Nanobody substitutions against a polyketide cyclase/dehydrase family protein

The target is a polyketide cyclase/dehydrase and lipid transport protein from Marinilabiliaceae; the sequence may be one domain of it.

Target sequence: MTRFESEIKDVNQPASAIYQVLSNFDNFDHLLPEDKISNWQSFGDSCRFEVVGLGQFGLKIVNKDADKMVKYTADGSVPFNFFLWVQLKEIDSSTTKIKVTLDADLNPMLKMVASGPLKKFVGLLAEAIASHTY
Starting nanobody, numbered sequentially along the chain: QVQLQESGGGLVQAGGSLRLSCAASGNTIESYAMGWYRQAPGKEREFVAGIWKSYTGYADSVKGRFTISRDNAKNTVYLQMNSLKPEDTAVYYCAAVEYKRDLWYWGQGTQVTVSS

Backbone model:
Amino acid sequence: MTRFESEIKDVNQPASAIYQVLSNFDNFDHLLPEDKISNWQSFGDSCRFEVVGLGQFGLKIVNKDADKMVKYTADGSVPFNFFLWVQLKEIDSSTTKIKVTLDADLNPMLKMVASGPLKKFVGLLAEAIASHTY
Amino acid sequence: QVQLQESGGGLVQAGGSLRLSCAASGNTIESYAMGWYRQAPGKEREFVAGIWKSYTGYADSVKGRFTISRDNAKNTVYLQMNSLKPEDTAVYYCAAVEYKRDLWYWGQGTQVTVSS
């Protein structure tokens, strides 16, 4: 597995507010950049969407640790297998630190071609979580 | 299964250009991540350039000088090599990989020799 991590982001929200958005794809409104993602469909614990230049993707939730972590994996037809998770550490009642991590099953050629875009995606998701209106 | 055949290698002076072609048969190149590797005498085969969907990647030693591209209608991948240096001298191999199954297919290689 090839690992990509975001910077740690401060979010001016309690961990429970962030967790509720991350733990239900029905609440994923506005987290994903509209110029990179199209055809979004949510089924609660799973979703489908198109990634510009890459094709169809799907996620499903595989772990929920209330107010601490949500973990996703590939669902349906995907170019490569992966795990994606968000860790939450509540600092006080109004501030939470978050980090986004992606483990992707990339062959050596895909590692050379896709690592840049995947690292950028991980950073953009962390920024989106930090800037979301809760 | 895909079969790959490289062409376009040869002798060129430093500063010159070459375009390598990799013609594929037996399957469409759209089903693979496609790339170029090279091997100089006494060295390990090394990545040069790759293309997958709309994404491309290059070894640091060739960035800005080499460009990978493809023509899906001709089922062919290209490597445009500009500003060639003697250290670019190697056998260049076309590669295709089924990214989910980690299955690799290789061409026979084409020699590129860059004289100083």
């Amino acid at each position: 597995m090839t690992r990509f991590e975001s910077e740690i982001k401060d979010v001016n929200q309690p961990a429970s507010a962030i967790y509720q958005v991350l733990s239900n794809f029905d609440n994923f409104d506005h987290l994903l950049p509209e110029d990179k993602i199209s055809n979004w469909q949510s089924f609660g614990d799973s979703c489908r969407f198109e990634v510009v230049g890459l094709g169809q993707f799907g996620l499903k939730i595989v772990n929920k640790d209330a107010d601490k972590m949500v973990k996703y994996t590939a669902d349906g037809s995907v170019p490569f297998n992966f795990f994606l998770w968000v860790q939450l550490k509540e600092i006080d009642s109004s501030t939470t630190k978050i980090k986004v991590t992606l483990d992707a099953d990339l062959n050596p050629m895909l590692k050379m071609v896709a690592s840049g875009p995947l690292k950028k995606f991980v950073g953009l998701l962390a920024e989106a979580i930090a800037s979301h209106t809760y | 299964q895909v079969q790959l055949q490289e062409s376009g290698g040869g002798l060129v002076q430093a500063g010159g250009s070459l375009r390598l072609s990799c013609a594929a048969s037996g399957n469409t190149i759209e089903s693979y991540a496609m790339g170029w590797y090279r091997q100089a005498p006494g060295k390990e085969r090394e990545f040069v350039a790759g293309i997958w969907k709309s994404y491309t990647g290059y070894a640091d030693s060739v960035k800005g000088r080499f460009t990978i591209s493809r023509d899906n209608a001709k089922n062919t991948v290209y490597l445009q090599m500009n500003s060639l240096k003697p250290e670019d001298t190697a056998v260049y191999y076309c590669a295709a990989v089924e990214y989910k199954r980690d299955l690799w297919y290789w061409g026979q290689g084409t020699q590129v020799t860059v004289s100083s």

Every structure and binding outcome below was computed by a model, and none of it should be taken as an experimental result.

1. G35P+V97P. Against the baseline, which here was the starting design, this pair likely lost on binding, and by a wide margin. G35 is in CDR1 and only just reached the target's M109, while V97 in CDR3 rested against the target's N107 and M109. With both prolines in place the model could not settle on a reliable placement, so there were no new contacts to read. Proline stiffens the backbone, which may have disturbed one or both loops, but the pair can't be separated here. The baseline did not change.

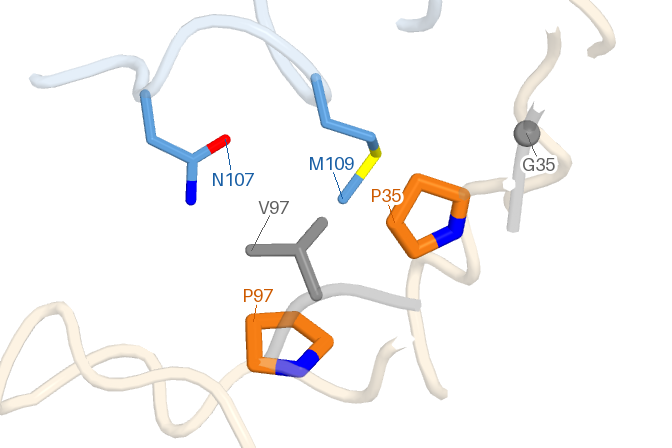
Close-up of G35P+V97P, with the old side chains in gray, the new ones in orange and target residues N107 and M109 in blue. In every panel, a dashed line is a polar contact in that particular model; a bond that most other predictions lack is treated as absent in the text.

2. E98Y. When this substitution was introduced, the modelled complex with the target was about as tight as before. E98, in CDR3, had only a marginal contact with the target's N107, and Y98 had no lasting one. The model also dropped Y99's backbone hydrogen bond to N107, along with K100's hydrogen bond to the backbone of V78 and its packing on P79. The contacts don't explain why losing those cost so little. The starting design remained the baseline.

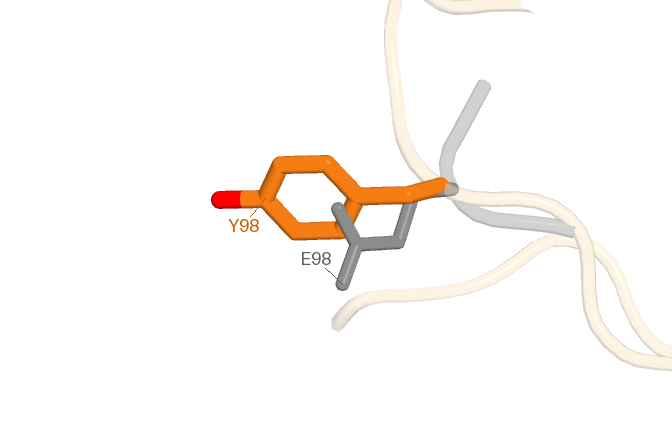
Close-up of E98Y, where no target residue is close enough to be drawn.

3. G50N. The model suggested that this substitution left affinity for the target far lower than before. G50 is in CDR2, and with no side chain it sat just within reach of the target's V113. N50 gave no dependable placement, so its contacts are unknown. A likely reason is that asparagine brought a larger, polar side chain to a spot beside a hydrophobic valine. The baseline stayed as it was.

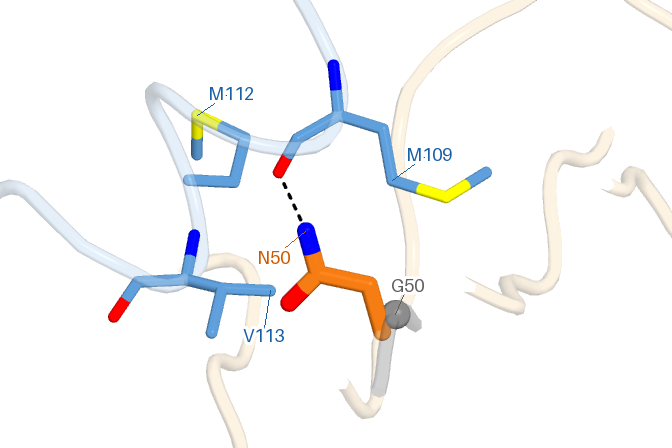
Close-up of G50N, with target residues M109, M112 and V113.

4. K100R. Computationally, the binder carrying this substitution bound comparably to the baseline. In CDR3, the K100 side chain hydrogen-bonded to the backbone of the target's V78 and packed on P79. R100 kept the V78 bond and added a hydrogen bond to S77 plus packing there, while the P79 packing went, as did Y99's backbone hydrogen bond to N107. Both side chains are long and positively charged, which probably explains why the swap was close to neutral. It was not carried forward.

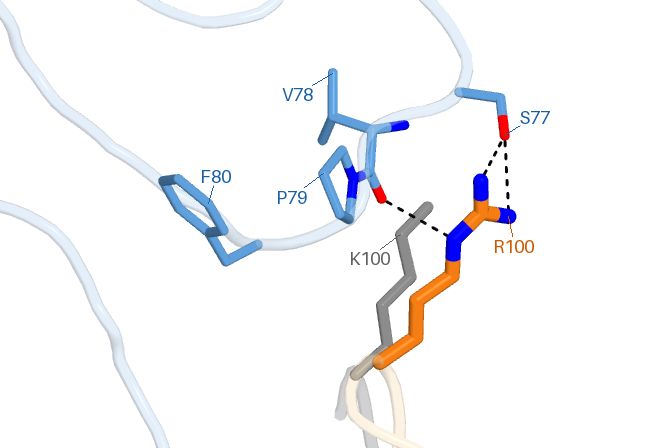
Close-up of K100R, with target residues S77, V78, P79 and F80.

5. Y55W+G57L. Against the baseline, this CDR2 pair likely lost on binding, again by a lot. Y55 had packed on the target's L54 and P117, and G57 lay at the edge of M112 and V113. The model found no trustworthy placement for the double variant. Both changes added bulk, so crowding is a reasonable guess, though this design alone can't say which one did the harm. The starting design was still the one to beat.

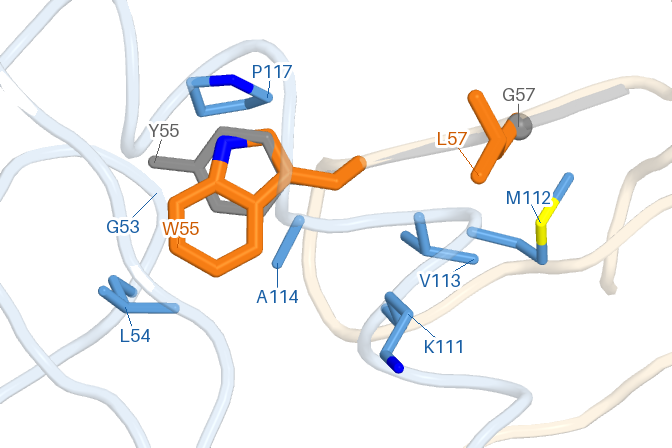
Close-up of Y55W+G57L laid onto the earlier design's pose, with target residues including L54, M112, V113 and P117.

6. Y55L. When this substitution was introduced, the modelled complex with the target was tighter. L55 held on to the packing against the target's L54 and P117 that Y55 had made, and it also packed on A114. All three neighbors are nonpolar, so a compact, fully hydrophobic side chain probably suited the patch better than tyrosine with its polar hydroxyl. Y55L was carried forward, and the design containing it became the new baseline.

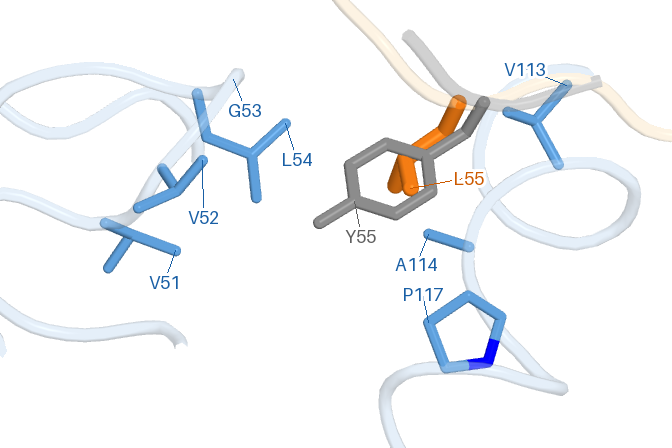
Close-up of Y55L, with target residues including L54, V113, A114 and P117.

7. K100R+W104Y. The model suggested that this CDR3 pair left affinity for the target lower than before. R100 kept the side-chain hydrogen bond to the backbone of V78 but lost the packing on P79. W104 had packed on the target's P108 and M109; Y104 instead hydrogen-bonded to the backbone of M109. Y37 of the binder picked up packing on M109, while V97 lost its contact with N107. The smaller aromatic ring may have covered less of the hydrophobic surface, but two changes were in play. The Y55L design stayed the baseline.

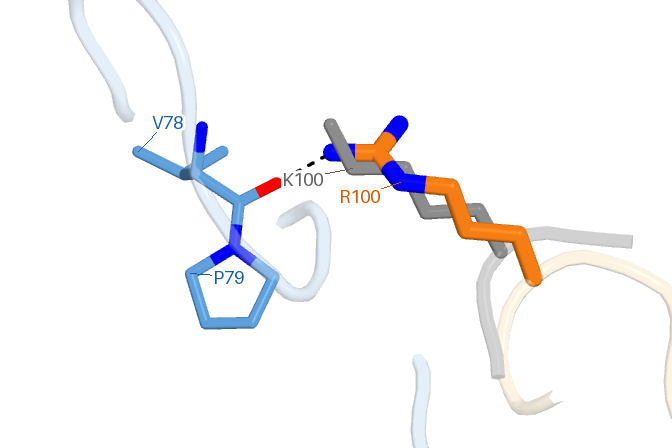
Close-up of K100R from the K100R+W104Y design, with target residues V78 and P79.

8. G50L+W52I. Computationally, the binder carrying this CDR2 pair bound very unfavorably compared with the baseline. W52 had packed across the target's L54, P79, F80 and L110, and G50 had slight contact with V113. The model had no confidence in where the double variant sat. Isoleucine is hydrophobic but smaller than tryptophan and not aromatic, so it would be expected to cover less of that patch. The added side chain at position 50 may have hurt too. Neither change was kept.

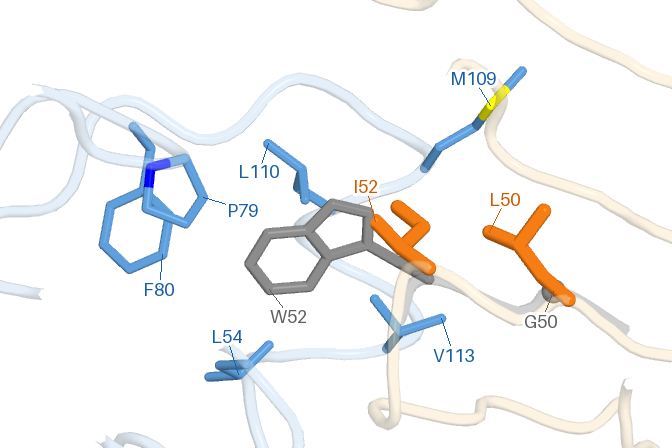
Close-up of G50L+W52I, with target residues including L54, P79, F80, L110 and V113.

9. G35D. Against the baseline, this substitution likely lost on binding, and heavily. G35 in CDR1 only grazed the target's M109, and the aspartate variant had no placement worth interpreting. Aspartate put a negative charge next to a hydrophobic methionine, where nothing in the known contacts would obviously offset it. That is an inference, since the new contacts could not be read. The baseline was unchanged.

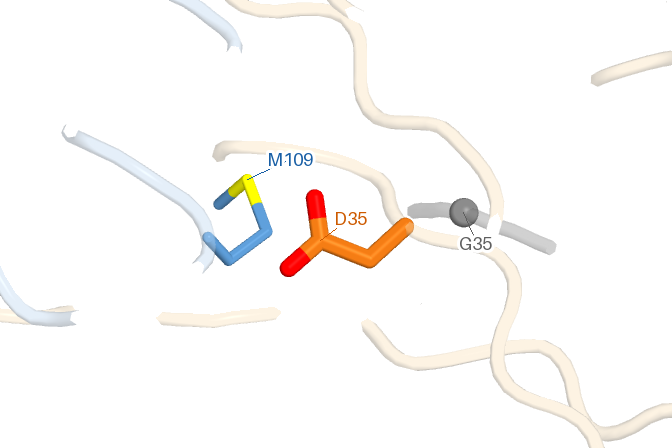
Close-up of G35D, with target residue M109.

10. K100R, now tested alone on the Y55L design. When this substitution was introduced, the modelled complex with the target was essentially no different. R100 reproduced what K100 had done: a side-chain hydrogen bond to the backbone of the target's V78 and packing on P79. Keeping the positive charge and the length probably kept the interaction. K100 stayed in the baseline.

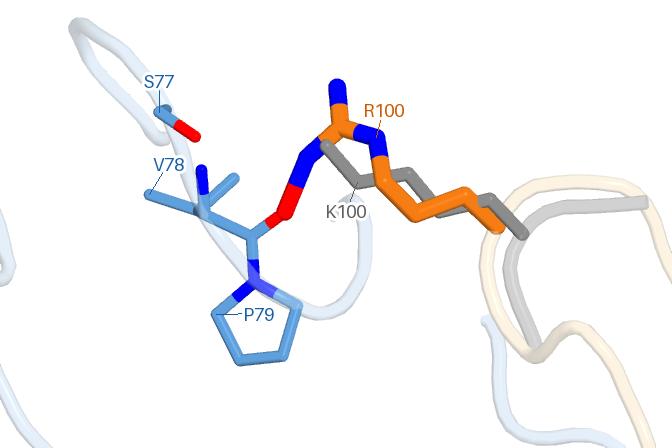
Close-up of K100R, with target residues S77, V78 and P79.

11. W104Y, also tested alone. The model suggested that this substitution left affinity for the target lower than before. The packing of W104 on the target's P108 and M109 shrank to a marginal touch with Y104. Y37 gained packing on M109 and D102 gained packing on N107, but V97 lost its contact with N107. With K100R alone roughly neutral, this points to W104Y as the main cost in the earlier pair, probably because tyrosine offers less hydrophobic surface. W104 stayed.

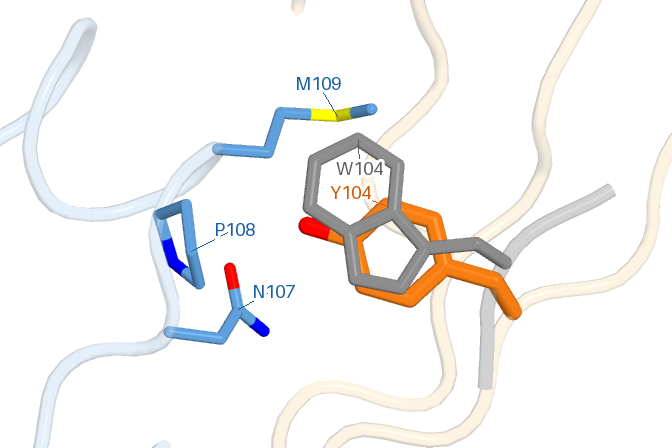
Close-up of W104Y, with target residues N107, P108 and M109.

12. G57F+Y99I. Computationally, the binder carrying this pair bound far less favorably than the baseline. G57 in CDR2 sat at the margin of the target's M112 and V113, and Y99 in CDR3 packed on P79 and L110. The variant's placement was too uncertain to show what replaced those contacts. Phenylalanine added a large ring where there had been no side chain, which may have crowded the interface, but the share of Y99I is unknown. The baseline held.

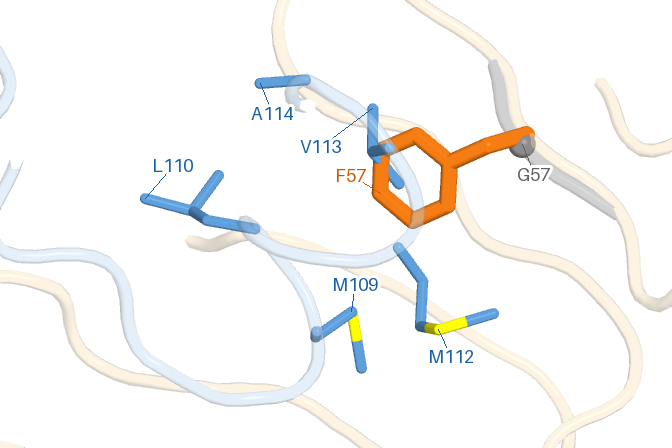
Close-up of G57F from the G57F+Y99I design, laid onto the earlier design's pose, with target residues including M109, M112 and V113.

13. Y99H. Against the baseline, this substitution likely tied on binding. H99 packed on the target's P79 and L110, just as Y99 had. Histidine is smaller and more polar but still aromatic, and that seems to have been enough to keep the contact. With no predicted gain, Y99 remained in the baseline.

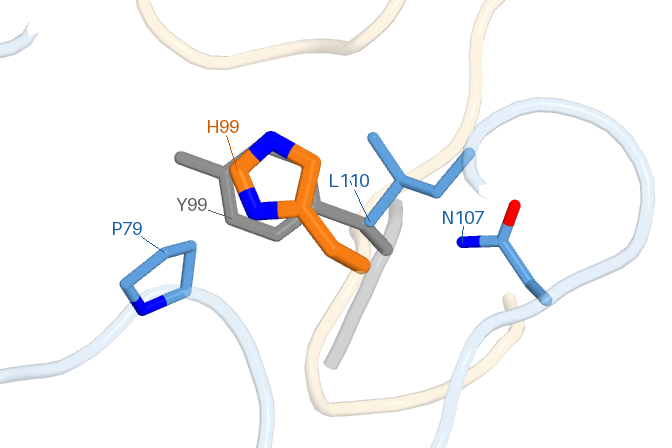
Close-up of Y99H, with target residues P79, N107 and L110.

14. S54N+V97L. When this pair was introduced, the modelled complex with the target was weaker. In CDR2, S54 had hydrogen-bonded to G53 of the target through both its backbone and its side chain. N54 still packed on G53, but its side chain hydrogen-bonded to the backbone of V52 instead. In CDR3, L97 kept V97's packing on N107 and M109, while K100 lost both its V78 hydrogen bond and its P79 packing. Asparagine's larger side chain may have upset the serine's fit, but the pair was never split. Neither change was adopted.

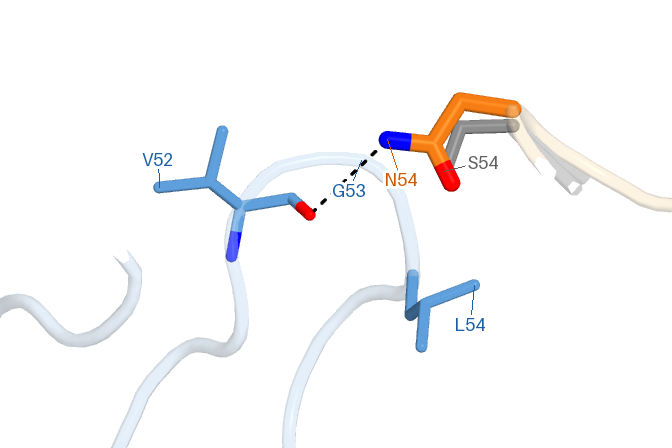
Close-up of S54N from the S54N+V97L design, with target residues V52, G53 and L54.

15. G57Y. The model suggested that this substitution left affinity for the target far lower than before. Y57 did pack on the target's V113, where G57 had only brushed M112 and V113, but Y99 lost its packing on L110. One contact swapped for another doesn't account for so large a drop. The likeliest inference is that a bulky side chain strained the fit here. G57 was retained.

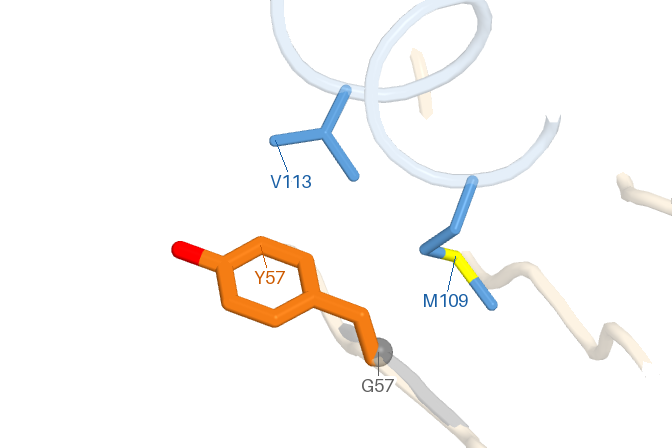
Close-up of G57Y, with the old binder laid onto the new pose and target residues M109 and V113.

16. A33V+Y99S. Computationally, the binder carrying this pair bound favorably compared with the baseline. In CDR1, V33 packed on the target's M109 and L110, as A33 had, with a somewhat larger hydrophobic side chain. In CDR3, S99 gave up Y99's packing on P79 and L110; its side chain hydrogen-bonded to the backbone of P79 and its own backbone to N107. F47 also gained packing on M109, and E98 a backbone hydrogen bond to N107. Extra hydrophobic cover and new polar contacts may both have helped, but nothing separates the two changes. Both were carried forward.

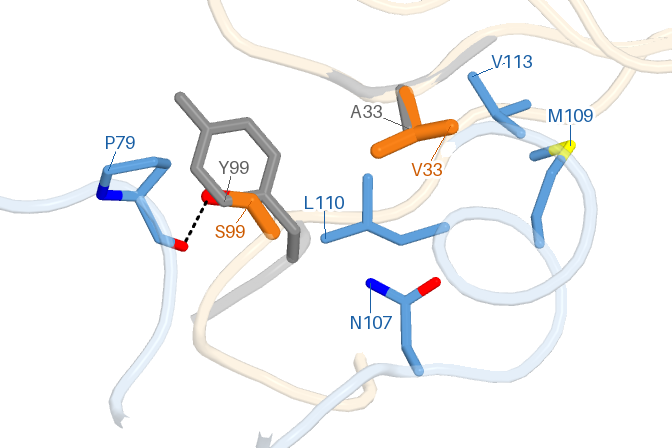
Close-up of A33V+Y99S, with target residues including P79, N107, M109 and L110.

The best design overall was this last one: the starting nanobody with Y55L, A33V and Y99S.

Final sequence: QVQLQESGGGLVQAGGSLRLSCAASGNTIESYVMGWYRQAPGKEREFVAGIWKSLTGYADSVKGRFTISRDNAKNTVYLQMNSLKPEDTAVYYCAAVESKRDLWYWGQGTQVTVSS

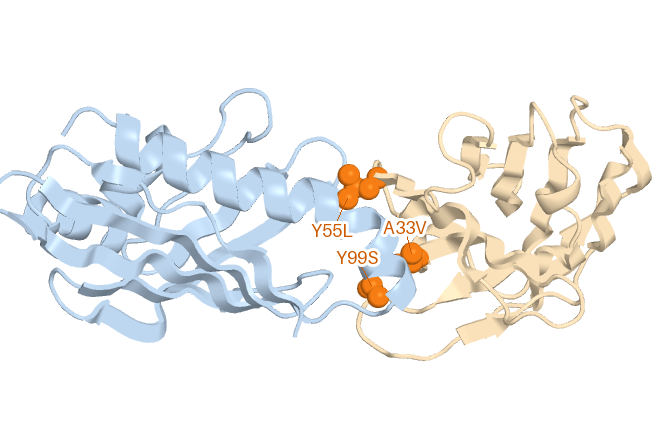
The whole final complex, with the target in pale blue, the binder in pale orange and the side chains that differ from the start as orange spheres.

What this target wants from a binder, going by the predictions, is mostly snug hydrophobic contact plus a few hydrogen bonds to its backbone. At position 55, they favor leucine against L54, A114 and P117. At 104, they favor tryptophan over tyrosine against P108 and M109. W52 covers L54, P79, F80 and L110 and looks worth keeping, though it was only changed alongside G50. Position 100 wants a long, positively charged side chain near V78 and P79, and lysine and arginine did about equally well.

Position 99 is more tolerant: tyrosine and histidine came out level, and serine was in the best design, but only together with A33V, so credit for either stays open. S54 and V97 are sensible to keep, with the doubt that their changes were only tested in pairs.

The clearest thing to avoid is adding side chains at the glycines. G50N, G35D and G57Y were each predicted to be badly damaging alone, and every pair that altered one of these three glycines also fell far behind.